How does a protein grip a surface that is mostly polar and carries both kinds of charge? This site on a MarR family DNA-binding transcriptional regulator from Actinomycetes mixes arginines and glutamates with small residues such as alanine and serine, and a binder must compete with water for it.

Target sequence: MSTSLEDAVPPRSARGDGATLLYLIKQVELAVRVRLDAVLREDGLTVAQYTALTVLERRPRLTSAQLAKNSFVRAQTMSAVTAELEERGLVFREQDPTHQRRQLLSVTPEGLAALERVLPDVRRIEEQMVSGMSGAQVVGLREALQACRSALGGGLPH

Starting design, a helical minibinder of 90 residues: SKKSKRMIELEKELKRLQDQAEDLLKEIEGFSGKDKEDLEDEFEDLNNSFDDIIRKIRKGMSEEEMEKKLKEAKKKLRKLRRALERVKSQ

Structure prediction before any mutation:
Amino acid sequence: MSTSLEDAVPPRSARGDGATLLYLIKQVELAVRVRLDAVLREDGLTVAQYTALTVLERRPRLTSAQLAKNSFVRAQTMSAVTAELEERGLVFREQDPTHQRRQLLSVTPEGLAALERVLPDVRRIEEQMVSGMSGAQVVGLREALQACRSALGGGLPH
Amino acid sequence: SKKSKRMIELEKELKRLQDQAEDLLKEIEGFSGKDKEDLEDEFEDLNNSFDDIIRKIRKGMSEEEMEKKLKEAKKKLRKLRRALERVKSQ
Repeated sequence: MSTSLEDAVPPRSARGDGATLLYLIKQVELAVRVRLDAVLREDGLTVAQYTALTVLERRPRLTSAQLAKNSFVRAQTMSAVTAELEERGLVFREQDPTHQRRQLLSVTPEGLAALERVLPDVRRIEEQMVSGMSGAQVVGLREALQACRSALGGGLPH
Repeated sequence: SKKSKRMIELEKELKRLQDQAEDLLKEIEGFSGKDKEDLEDEFEDLNNSFDDIIRKIRKGMSEEEMEKKLKEAKKKLRKLRRALERVKSQ
């Protein structure tokens, strides 16, 4: 296996019409974040809080550190996120009966209701994002992004 | 609302302790089996203390109470670091 072929790989394009994939990914993420933040604000949610709730909806009973890993934030960031979510009654914490040092987080019915309220607007953002694509292009995009994640060692978020 | 200079220093100390704990968490990920599980349990004990401090700051914790809780968290951080070193020396 030779790494010498990297010498032939162009580092990037500075041309506007030839922007690197890294730059394009950043542009899309920022545009989505702005729209997502606006939608979530009506329920008083930050993007980090929303992400945590969606993770817990799929996988309840996670420790704070597990939730942070699955939410793509540092453990210290999740401490602040969960404190506010608990205060608002959107998540609850319970001690693991089999591991007394572990406290497990789960979403409450109120947290599920908050997710349901924002779902139509969140879905609309994704529809707008891919509005110029065919169904086949959307499938291809999903597959390509998953392949990029795997190549960078990401796999699943945990 | 005005934060005293001391409270600002205590919050910086909290952040420093959390950063150190995060670095240790990354090292724990390099282990497997029972050793990893035991280290993760110790990390969770420390992180519960951070969570408690964060919740209490939101409710107006006094400087004296924060100093006390930070000392307790620092002891747990040292305990976790020593546990990690014992596993590494095996």

All structures and binding outcomes here are computed by a model, so experiments might tell a different story. Every change is made in the binder, and each mutant is built on and compared with the current lead, initially the starting design.

Problem: What do K15->N and D45->Q do together?

Solution: Predicted affinity is lower, and both are dropped. Position 15 in helix 1 still grazes target Q76, and position 45 in helix 2 still rests against target R101. Removing a negative charge beside that arginine may be the cost, though neither change is tested alone.

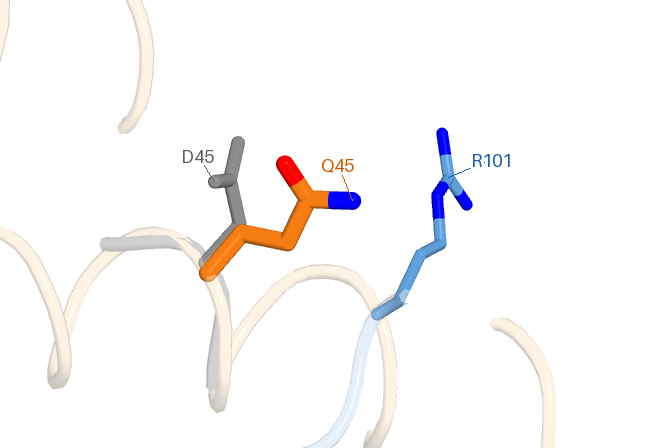
D45->Q beside target R101, with the old side chain gray, the new one orange and the target blue. Here and below, any dashes link polar atoms that lie close in one sampled model; the text follows the consensus of the predictions, so the two can differ.

Problem: How does D19->T fare?

Solution: By the model, this mutant is less likely to bind, so D19 stays. From helix 1, the aspartate forms a salt bridge with target R74 and a hydrogen bond to target Q76. Neutral threonine only brushes them, which probably explains the loss. Binder F43 also loses contact with target A65.

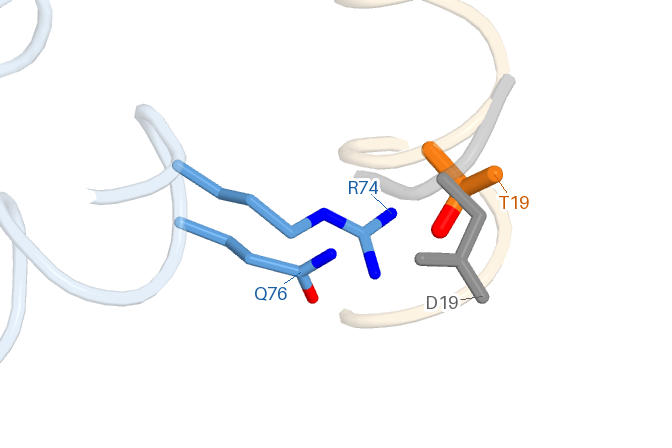
D19->T near target R74 and Q76.

Problem: What follows from Q18->A, E22->A, D41->N and N47->S?

Solution: Predicted affinity is far lower, and the current lead stands. The mutant cannot be placed reliably on the target. Beforehand, Q18 lies against target Q76, E22 hydrogen-bonds to the backbone of target A75, D41 pairs with target R102, and N47 makes only glancing contact. Several polar groups go at once, so the blame cannot be assigned.

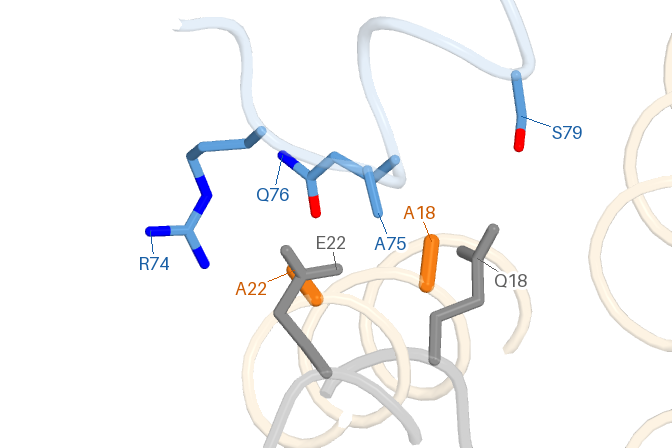
E22->A and Q18->A with target R74, A75, Q76 and S79.

Problem: What happens with F43->L?

Solution: The model finds binding far less likely and gives no dependable complex, so F43 stays. Its ring, on helix 2, sits against target A65 and A75. Leucine is also hydrophobic, but presumably lacks the reach and flat face to cover these small side chains.

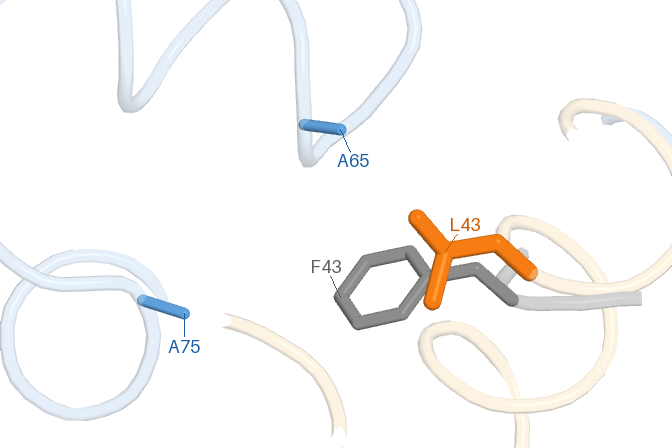
F43->L beside target A65 and A75.

Problem: How do E27->Q and E44->D affect the design?

Solution: Predicted affinity is higher, and this mutant becomes the current lead. Position 27 in helix 1 has no lasting target contact either way. In helix 2, E44 hydrogen-bonds to target T63, whereas the shorter D44 stays against T63 and trades that bond for a salt bridge with target R102. The new pairing is the likely benefit, although the changes are not separated.

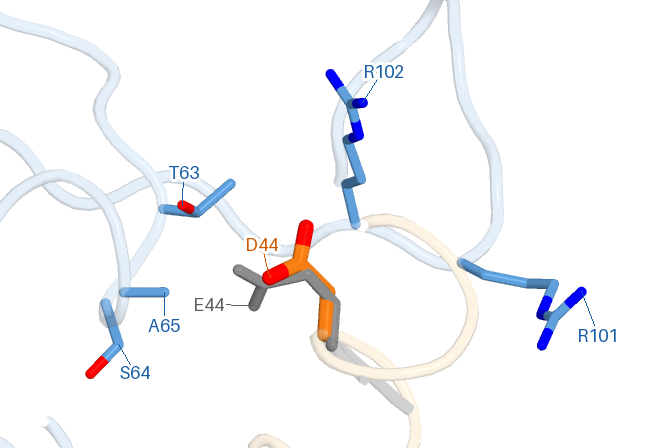
E44->D among target T63, S64, A65, R101 and R102.

Problem: What does K2->N do?

Solution: Predicted affinity is about the same, and K2 is retained. Neither side chain engages the target from this loop at the start of the binder.

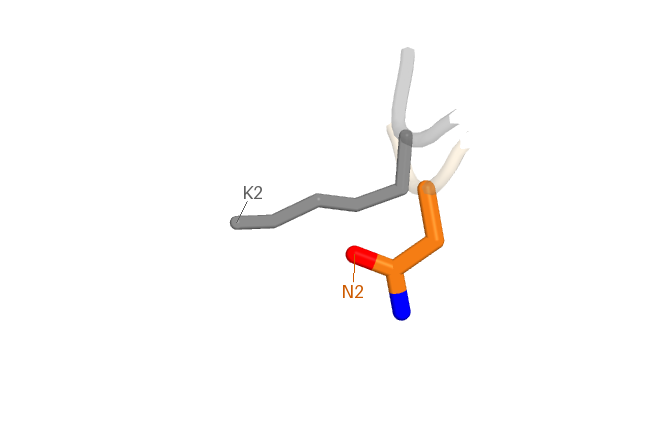
K2->N, with no target residue close enough to draw.

Problem: What is the effect of R58->G?

Solution: Binding is less likely by the model, so the change is discarded. R58, in helix 2, lies against target E84 and forms a salt bridge with target E87. Glycine keeps neither contact and may also loosen the helix.

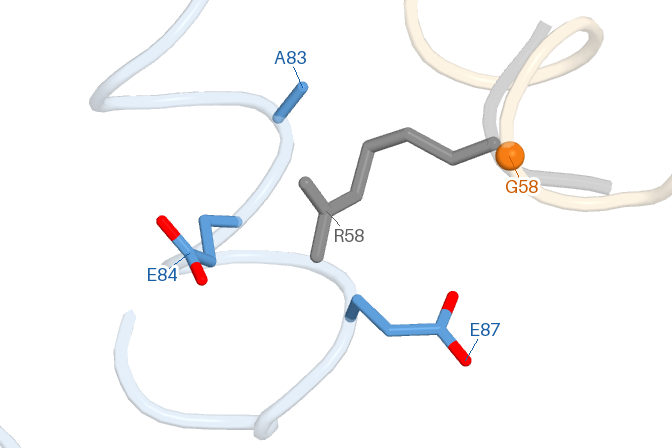
R58->G near target A83, E84 and E87.

Problem: How does K12->R compare?

Solution: The model sees essentially no difference, and the current lead is kept. The change preserves the charge at a helix 1 position where neither residue holds on to the target.

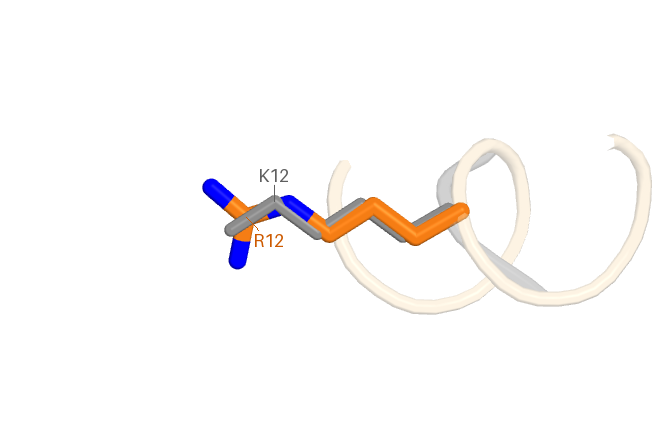
K12->R, with no target residue in drawing range.

Problem: What comes of E42->W with D51->W?

Solution: Far lower predicted affinity rules this mutant out. In the current lead's helix 2, E42 pairs with target R101, while D51 pairs with target R93 and hydrogen-bonds to target S79. No trustworthy complex emerges with the tryptophans, which remove both charges and may crowd the interface.

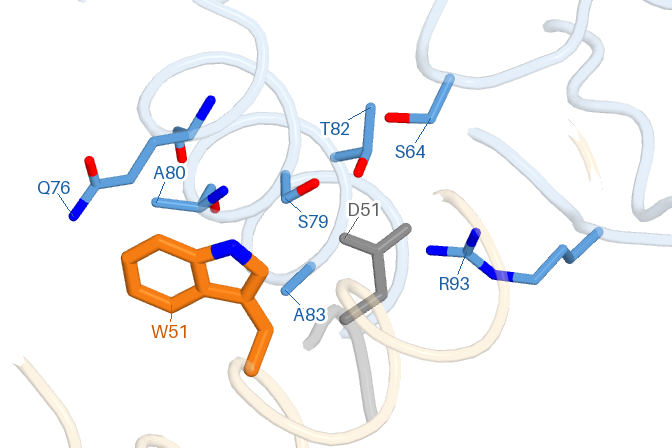
D51->W among target residues including S64, S79 and R93.

Problem: How do K3->R, K15->S, D44->A and R58->G fare together?

Solution: The mutant is far less likely to bind, by the model, and is set aside. Its position on the target is uncertain. K3 and K15 have little or no contact to lose, but D44 and R58 form salt bridges with target R102 and E87, respectively. R58->G alone costs less, which suggests further harm from the rest, most plausibly D44->A.

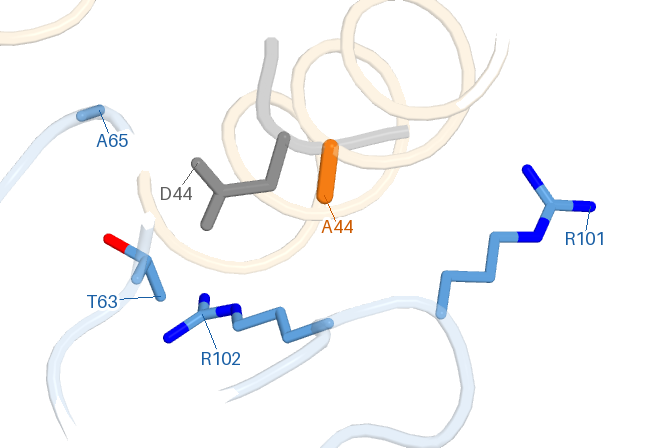
D44->A beside target T63, A65, R101 and R102.

Problem: What about Q18->A, N48->D, D51->N and I54->V?

Solution: Predicted affinity is far lower, and nothing is carried forward. In the current lead, Q18 touches target Q76, N48 hydrogen-bonds to the backbone of target R101, D51 pairs with target R93, and I54 rests on target S79. Exchanging amide and acid at 48 and 51 preserves shape but alters charge and hydrogen bonding. That could be the trouble, but the mutant yields no reliable structure to check.

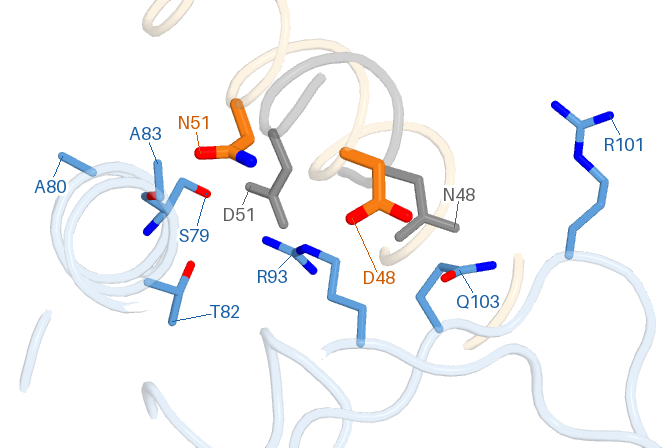
D51->N and N48->D near target S79, R93, R101 and Q103.

Problem: What do E22->R and D45->R do?

Solution: By the model, binding becomes far less likely, and both acids stay. E22 accepts hydrogen bonds from the backbone of target A75 and Q76, beside target R74, and D45 forms a salt bridge with target R101 in the current lead. Arginines here would face the target's own arginines, and repulsion may be why no convincing complex forms.

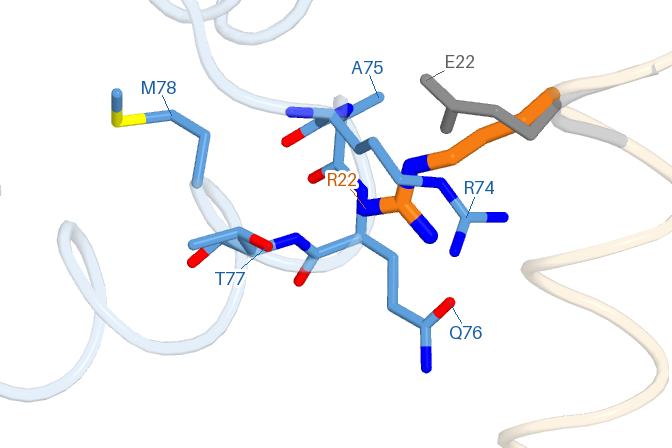
E22->R laid onto the earlier design's pose, near target R74, A75 and Q76.

Problem: What results from M61->I, M66->F, R78->E and R82->K?

Solution: This mutant is more likely to bind, by the model, and becomes the current lead. Binder position 61 is in a loop and the others are in helix 3, all without a steady hold on the target before or after. Binder K36 also comes near the like charge of target K69. The contacts do not explain the gain, which might come from the binder's own fold or overall charge.

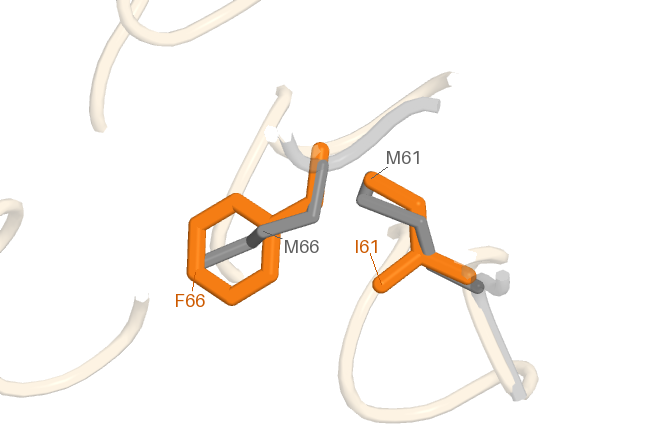
M61->I and M66->F, with no target residue near enough to show.

Problem: How does a mutant with K15->H, Q18->E, E22->A and R58->Q compare?

Solution: Its predicted affinity is far lower, so the current lead holds. There, K15 and Q18 meet target Q76, E22 grips the backbone of target A75 and Q76, and R58 pairs with target E87. The mutant has no dependable placement, perhaps because helices 1 and 2 both lose contacts.

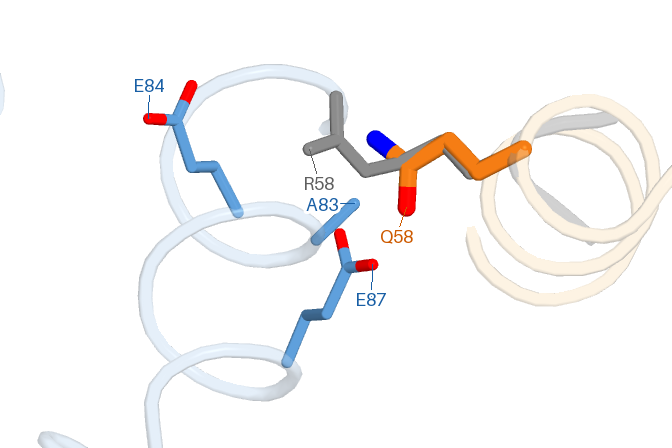
R58->Q laid onto the earlier design's pose, beside target A83, E84 and E87.

Problem: What is the effect of E42->V plus R58->I?

Solution: The model rates binding far less likely, and neither is kept. V42 loses the salt bridge to target R101. I58 still touches target A83 but no longer target E84 or E87. Hydrophobic side chains seem poor substitutes for these charge pairs.

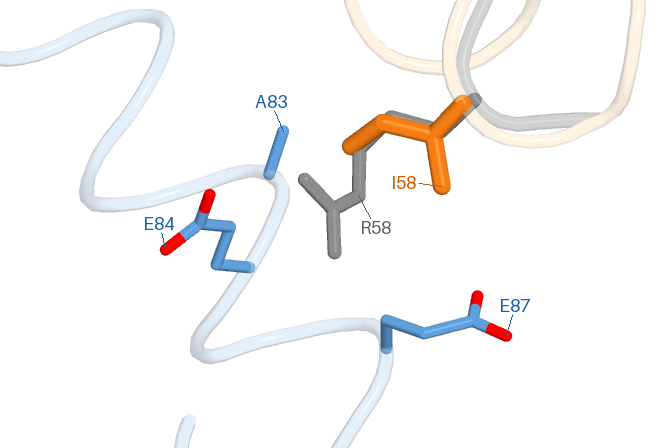
R58->I with target A83, E84 and E87.

Problem: What happens when N48->D accompanies R58->Q?

Solution: Predicted affinity is far lower, and both are dropped. N48 hydrogen-bonds to the backbone of target R101 and lies against target Q103, but D48 only skims that stretch, possibly because aspartate lacks the amide's hydrogen-bond donor. Q58 keeps target A83 but loses target E84 and E87. Elsewhere, binder E22 loses part of its grip, and binder E29 loses a salt bridge with target K69.

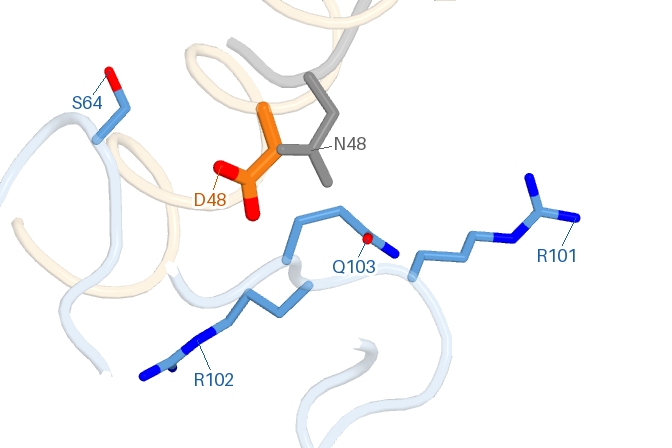
N48->D near target S64, R101, R102 and Q103.

Problem: What does I54->V do alone?

Solution: Predicted affinity is higher, and the change is kept. Both side chains rest on target S79 from helix 2, so the contacts do not explain the gain, though the smaller valine may fit more easily. This suggests that the earlier mutant containing I54->V suffers from its other changes.

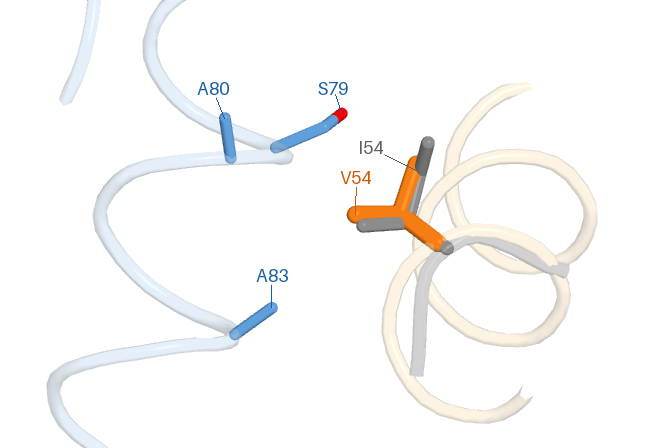
I54->V beside target S79, A80 and A83.

The best design overall carries E27->Q, E44->D, I54->V, M61->I, M66->F, R78->E and R82->K. Its predicted affinity is far higher than the starting design's, and its interface is modelled with confidence.

Final sequence: SKKSKRMIELEKELKRLQDQAEDLLKQIEGFSGKDKEDLEDEFDDLNNSFDDIVRKIRKGISEEEFEKKLKEAKKKLEKLRKALERVKSQ

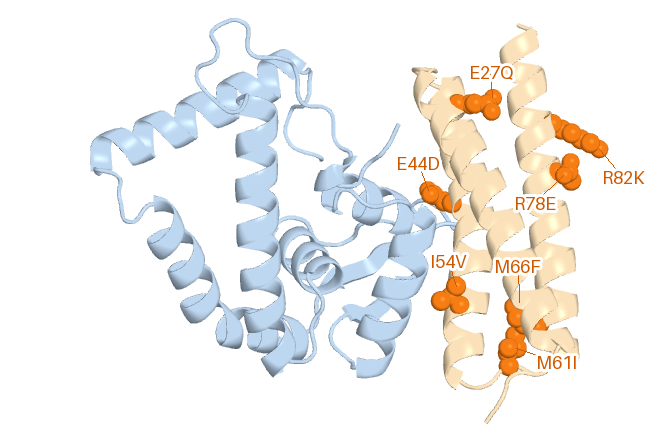
The final complex, with the target pale blue, the binder pale orange and side chains that differ from the start as orange spheres.

The predictions favor a binder that answers the target's charges patch by patch. Acids face its arginines: binder D19 meets target R74, D41 and D44 meet R102, D45 meets R101, and D51 meets R93. At the acidic patch, binder R55 and R58 meet target E86 and E87. The target's backbone is held by an acid at binder position 22 and an amide at 48. Among these polar contacts, the model prefers phenylalanine over leucine at 43 and valine over isoleucine at 54.

The evidence is clearest for binder D19, F43, V54 and R58, each tested alone, while the rest relies on combined changes or modelled contacts. The predictions argue against shrinking the residue at 43, neutralizing or reversing paired charges, and replacing them with bulky or hydrophobic side chains.